# Fitting an antibody to a DUF3293 protein

How do you grip a surface where greasy leucines sit beside charged side chains and exposed backbone? A binder must cover the nonpolar patches while giving a partner to any polar group it shields from water. That is the problem an antibody Fv faces on this DUF3293 domain-containing protein from Salinivibrio.

The target sequence: MCDPDNQQELWKTYQSIAFHAPQAPDAEAFAILTAFNPRSQPLSEKENQSRNAQLESAMTQQGIRYWPMNGGAPDGSWYEPGFAVAVDKHEAMLLAQQWQQNAIYWVENDSLWLLPVLMDAFTPQSLNVRFSSLFTAATR

The starting antibody: VH: QVQLVQSGAEVKKPGASVKVSCKAFGYTFTDDMMHWVRQAPGQGLEWVGWIFIKSGRTKYAQKFQGRVTMTRDTSISTAYMELSRLRSDDTAVYYCARIDEDDTYLAMDVWGQGTMVTVSS VL: DIQMTQSPSSVSASVGDRVTIACRASQDINYFLNWYQQRPGKAPQLLIYAASKLQSGVPSRFSGSGSGTDFTLTINSLQPEDFATYYCQQLFNLPWTFGGGTKLEIK

All structures and binding outcomes here are computed predictions, with no experiments behind them. Numbering runs sequentially along each chain, rather than by an antibody scheme. Antibody residues are marked heavy or light, and unmarked residues belong to the target. Each variant is compared with the best so far, the working design.

## 1. Light Asn30Val/Tyr31Phe/Leu91Phe

Problem: In CDR-L1, light Asn30 and Tyr31 rest against the target's Leu118, and the tyrosine hydrogen-bonds to the Val117 backbone. In CDR-L3, light Leu91 bonds to Gln97 through its own backbone. Do these replacements raise, lower or preserve predicted binding?

Solution: They roughly preserve it, and the working design stays. The valine loses Leu118, light Phe31 lacks the hydroxyl for the Val117 bond, and the Gln97 bond survives. New heavy-chain contacts may offset the losses.

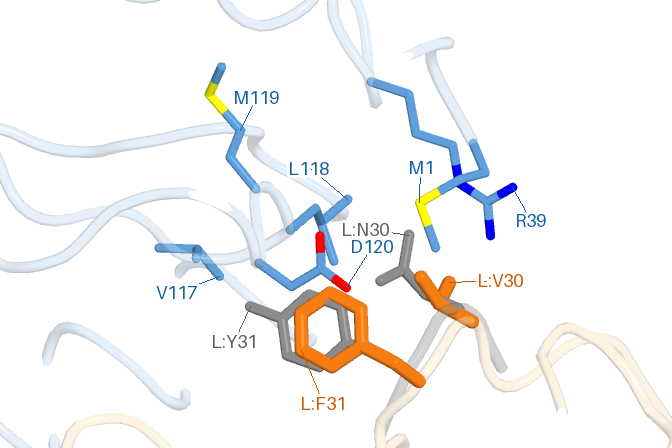
Light Tyr31Phe and Asn30Val near Arg39, Val117, Leu118 and Asp120, with old side chains gray, new ones orange and target residues blue. In every panel, a dashed line is a polar contact in that particular model; the description keeps to bonds found in a majority of the models.

## 2. Heavy Ser55Asn and light Asn30Thr

Problem: Heavy Ser55, in CDR-H2, grazes Glu91, while light Asn30 lies against Leu118. Would this variant outbind the working design?

Solution: Probably not; it is predicted to fall far short. With no reliable bound structure, contacts cannot tell us why.

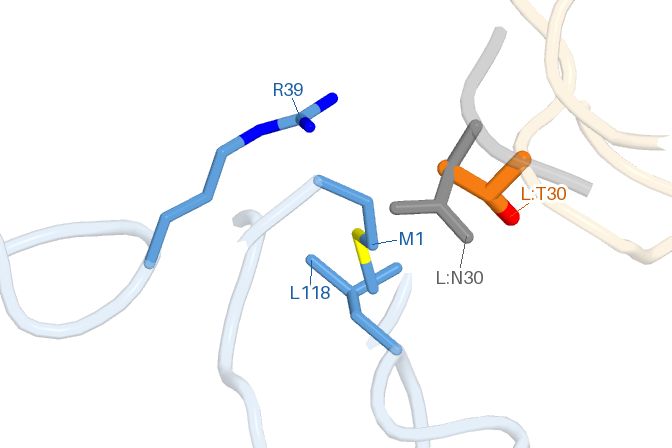
Light Asn30Thr with the target's Met1, Arg39 and Leu118.

## 3. Heavy Arg57Asn/Glu101Ser/Leu106Gln

Problem: Heavy Arg57, in CDR-H2, forms a salt bridge with Glu91. In CDR-H3, heavy Glu101 brushes His90, and heavy Leu106 covers His90 and Leu94. Is this a gain-of-affinity combination?

Solution: No, predicted affinity drops sharply, and the antibody's placement becomes uncertain. Removing a charge pair while putting a polar amide against a leucine plausibly undermines the hold on this helix.

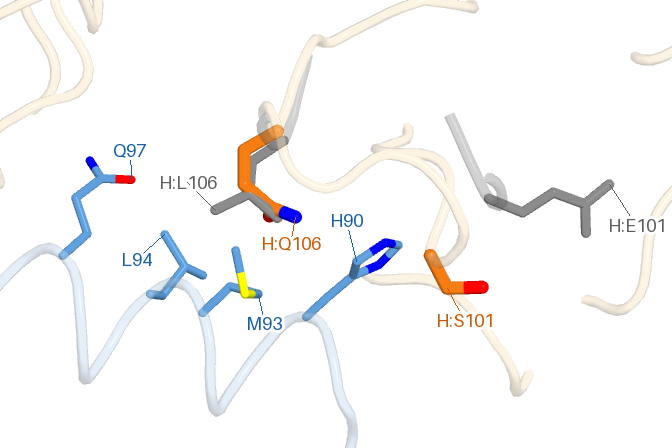
Heavy Leu106Gln and Glu101Ser, overlaid on the working design's pose, near His90, Met93, Leu94 and Gln97.

## 4. Heavy Phe52Tyr/Lys54Tyr

Problem: In CDR-H2, heavy Phe52 lies across His90, Glu91 and Leu94, and heavy Lys54 just reaches Asp88. Do two tyrosines favor or disfavor binding?

Solution: They strongly disfavor predicted binding, and no dependable complex emerges. Crowding is one possible cause, though neither tyrosine is tested alone.

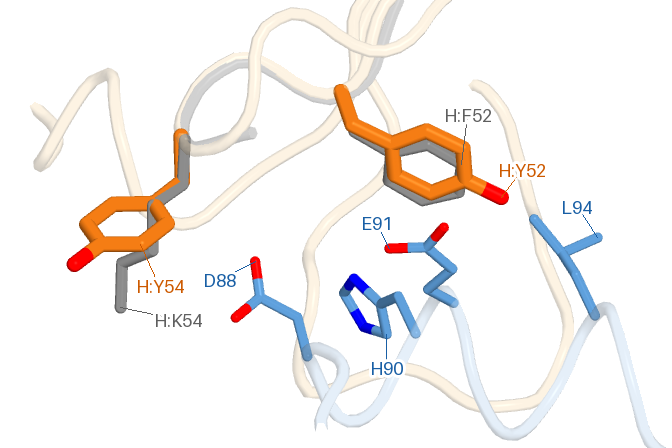
Heavy Phe52Tyr/Lys54Tyr, superimposed on the working design's pose, beside Asp88, His90, Glu91 and Leu94.

## 5. Light Phe32Lys

Problem: Light Phe32, in CDR-L1, presses against Gln97, Val117 and Leu118. What is the call on lysine: keep, cut or indifferent?

Solution: Keep; predicted binding improves, and this becomes the working design. Lysine still lies along Gln97 but now hydrogen-bonds to it and to the Val117 backbone. Nearby, light Asn30 gains a bond to the Leu118 backbone. The flexible amine likely satisfies polar groups that the ring could only cover.

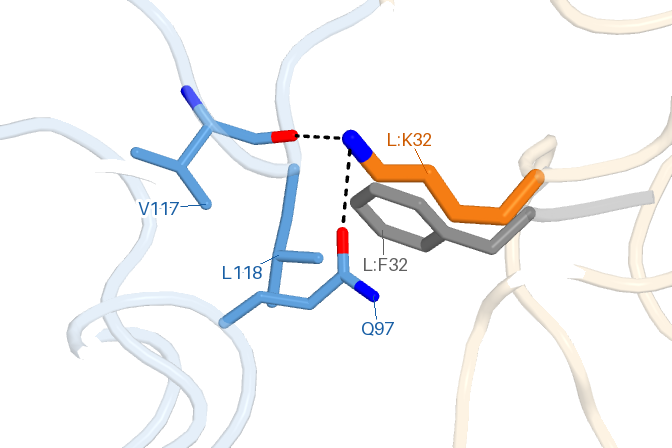
Light Phe32Lys among Gln97, Val117 and Leu118.

## 6. Light Asn30His/Lys32Arg

Problem: Light Asn30 bonds to the Leu118 backbone, and light Lys32 bridges Gln97 and Val117. Do these larger side chains reduce affinity?

Solution: Yes, predicted affinity decreases. Both keep their predecessors' contacts, but heavy Glu101 loses a backbone bond to His90 and light Tyr31 leaves Met119. The added bulk may shift the fit elsewhere.

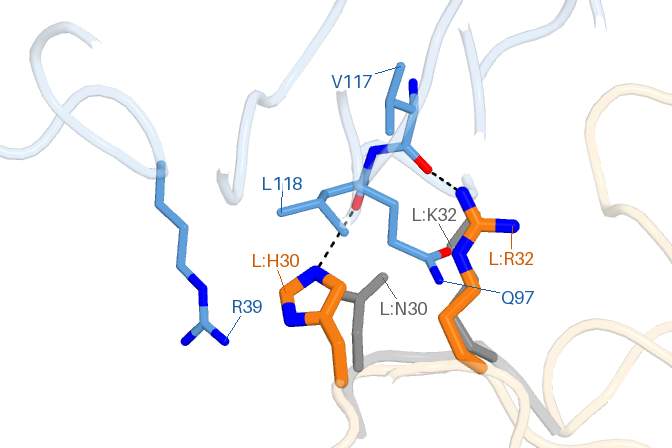
Light Asn30His/Lys32Arg with Arg39, Gln97, Val117 and Leu118.

## 7. Heavy Arg57Phe/Glu101Thr/Asp103Gln

Problem: Heavy Arg57 pairs with Glu91, while the CDR-H3 backbone at heavy Glu101 and heavy Asp103 bonds to His90. Does removing these three charges raise, lower or preserve binding?

Solution: It greatly lowers predicted binding, leaving no trustworthy pose. Phenylalanine cannot form the salt bridge, and the other replacements might reshape the loop.

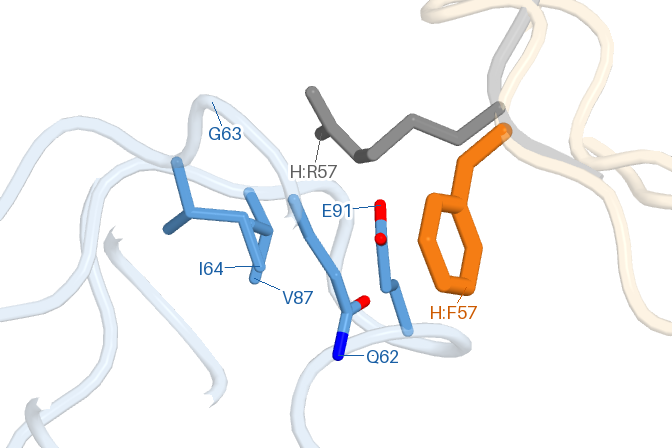
Heavy Arg57Phe, overlaid on the working design's pose, near Gln62, Ile64 and Glu91.

## 8. Light Asp28Glu

Problem: Light Asp28, in CDR-L1, forms a salt bridge with Arg39. Would an acid one carbon longer beat the working design?

Solution: Probably not; they are predicted to be about even, so aspartate stays. Glutamate gives up Arg39 and touches Met1, suggesting that this bridge is dispensable.

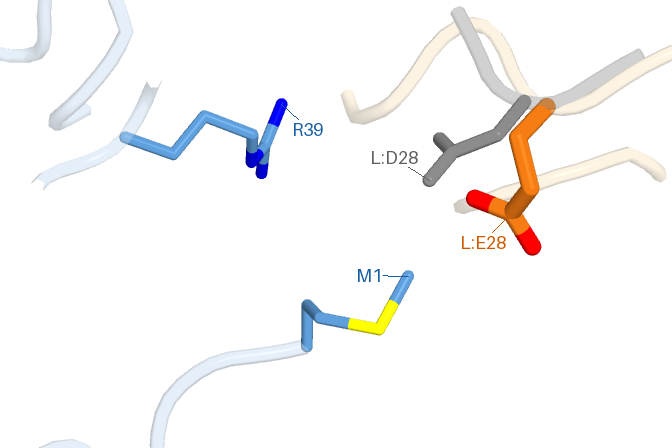
Light Asp28Glu with Met1 and Arg39.

## 9. Heavy Phe52Ser/Glu101Asp and light Tyr31Phe

Problem: Heavy Phe52 contacts Glu91 and Leu94, the heavy Glu101 backbone bonds to His90, and light Tyr31 bonds to the Val117 backbone. Do these replacements gain affinity?

Solution: Yes, predicted affinity improves, and all three enter the working design. Heavy Ser52 hydrogen-bonds to Asp88, while heavy Met33 meets His90 and heavy Trp50 meets Glu91. Heavy Asp101 and light Phe31 each lose their bond, though the ring still covers Leu118, Met119 and Asp120. The small serine may let its neighbors settle against the helix, but its contribution is not isolated.

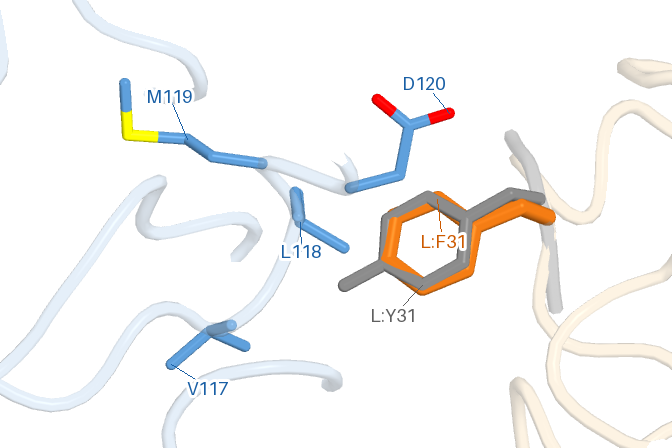
Light Tyr31Phe beside Val117, Leu118, Met119 and Asp120.

## 10. Heavy Thr104Ile and light Leu91Asn

Problem: Heavy Thr104, in CDR-H3, sits against Met93 and Pro124, and the light Leu91 backbone bonds to Gln97. Does this pair of replacements favor or disfavor binding?

Solution: It favors predicted binding, and both are carried forward. Isoleucine keeps threonine's contacts and adds Pro116, while asparagine retains the backbone bond. A larger hydrocarbon plausibly suits this patch of methionine and prolines, although either replacement could contribute.

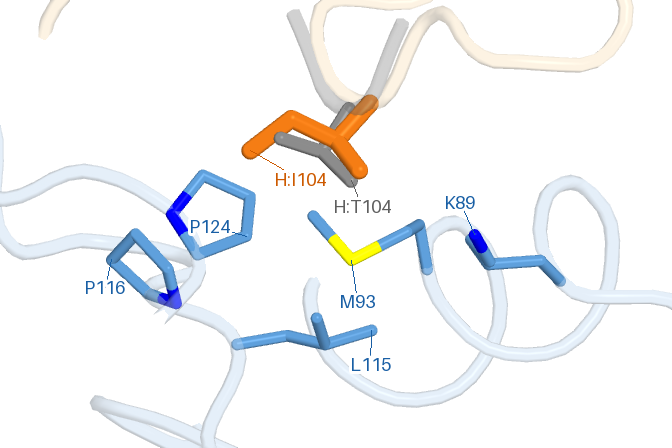
Heavy Thr104Ile near Met93, Pro116 and Pro124.

## 11. Heavy Ser52Phe and light Asn30Val/Asn91Phe

Problem: Heavy Ser52 bonds to Asp88, light Asn30 touches Leu118, and the light Asn91 backbone bonds to Gln97. Three nonpolar replacements: keep, cut or indifferent?

Solution: Cut; predicted binding worsens. Heavy Phe52 regains Glu91 and Leu94 but loses the Asp88 bond, and heavy Met33 and heavy Trp50 lose their recently gained contacts. The valine only skims Leu118, while the Gln97 bond persists. This fits the idea that a ring at heavy 52 holds its neighbors away.

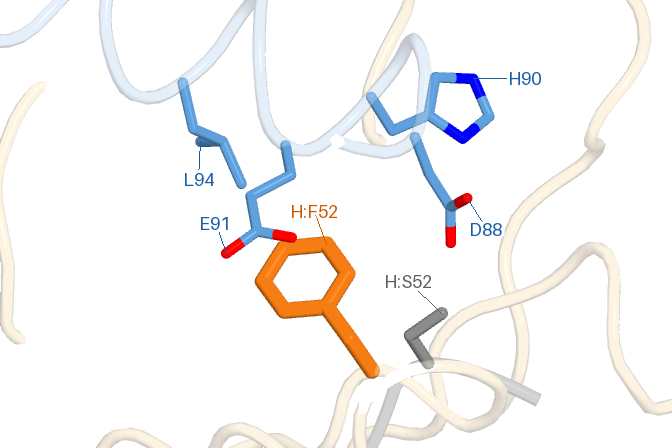
Heavy Ser52Phe with Asp88, His90, Glu91 and Leu94.

## 12. Heavy Ser52His

Problem: Heavy Ser52 has Asp88 as its hydrogen-bond partner. Does histidine, polar but larger, reduce affinity?

Solution: Yes, computed affinity falls. Histidine touches and bonds to both Asp88 and Glu91, yet heavy Arg57 loses its bond to the Gln62 backbone. This lone replacement suggests that small size matters more here than extra bonds.

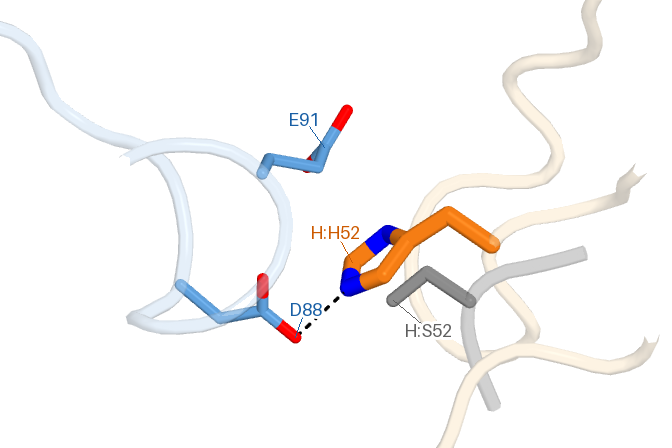
Heavy Ser52His beside Asp88 and Glu91.

## 13. Heavy Arg57Phe and light Phe31His

Problem: Heavy Arg57 pairs with Glu91, leans on Ile64 and bonds to the Gln62 backbone. Light Phe31 spans Leu118, Met119 and Asp120. Does this variant raise, lower or preserve binding?

Solution: It lowers predicted binding. Heavy Phe57 merely rests on Glu91, and light His31 keeps only Asp120. Both the lost charge pair and the thinner nonpolar packing may be responsible.

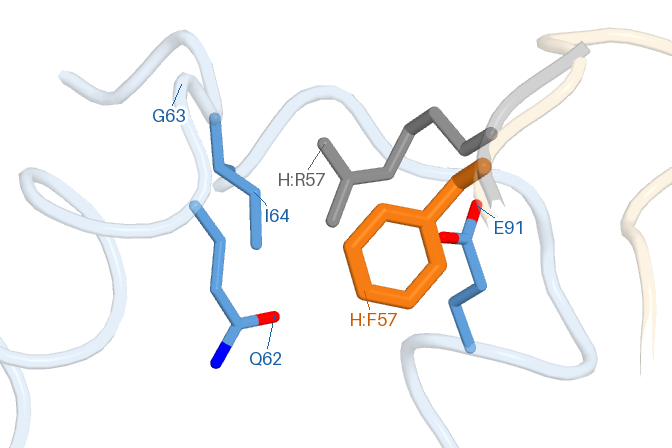
Heavy Arg57Phe with Gln62, Gly63, Ile64 and Glu91.

## 14. Light Asn91Tyr/Asn93Asp

Problem: In CDR-L3, the light Asn91 backbone bonds to Gln97, and light Asn93 grazes Gln97 and Gln98. If built, would this variant outbind the working design?

Solution: Probably not; it is predicted to fall short. The backbone bond holds, but light Asp93 finds no stable partner. Farther away, heavy Arg57 and heavy Lys59 lose bonds to Gln62, and the Arg39 salt bridge breaks. The added bulk or charge may nudge the whole antibody.

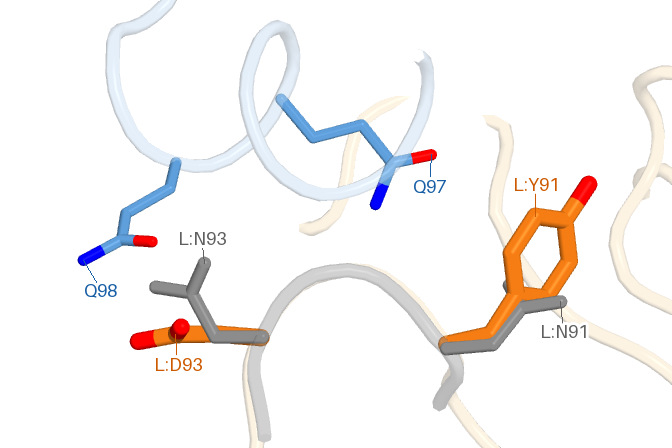
Light Asn91Tyr/Asn93Asp near Gln97 and Gln98.

## What this target wants

The best design is variant 10, predicted to bind far better than the start. It carries heavy Phe52Ser/Glu101Asp/Thr104Ile and light Tyr31Phe/Phe32Lys/Leu91Asn.

Its sequence: VH: QVQLVQSGAEVKKPGASVKVSCKAFGYTFTDDMMHWVRQAPGQGLEWVGWISIKSGRTKYAQKFQGRVTMTRDTSISTAYMELSRLRSDDTAVYYCARIDDDDIYLAMDVWGQGTMVTVSS VL: DIQMTQSPSSVSASVGDRVTIACRASQDINFKLNWYQQRPGKAPQLLIYAASKLQSGVPSRFSGSGSGTDFTLTINSLQPEDFATYYCQQNFNLPWTFGGGTKLEIK

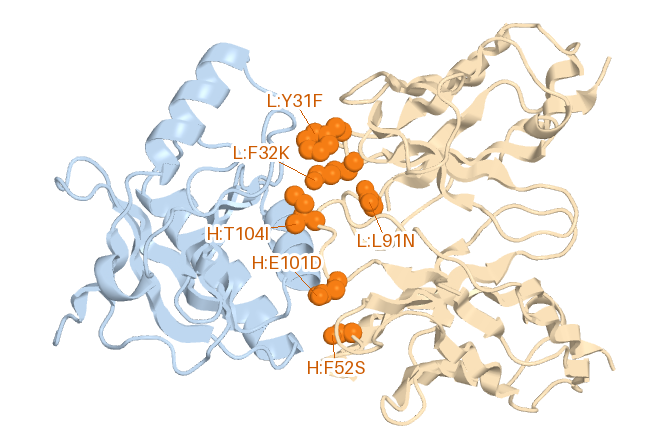
The final complex, with the target pale blue, the antibody pale orange and side chains that differ from the start as orange spheres.

Along the helix bearing His90 and Leu94, the predictions favor nonpolar cover from heavy Met33, heavy Ile99, heavy Leu106 and light Trp96, with heavy Ile104 reaching Met93 and the prolines. Backbone hydrogen bonds tie CDR-H3 to His90 and CDR-L3 to Gln97.

Around that core, they favor well-fitted polar groups: a small hydrogen-bond donor at heavy 52 for Asp88, arginine at heavy 57 for Glu91, and lysine at light 32 for Gln97 and the Val117 backbone. Only the lysine's gain is shown in isolation. At light 31, a phenyl ring appears sufficient to cover the Leu118 loop.

The predictions argue against rings at heavy 52. More tentatively, because these replacements come in groups, they also discourage removing heavy Arg57, making heavy 106 polar, enlarging light Asn30 and light Lys32 together, or exchanging light Asn91 for an aromatic residue.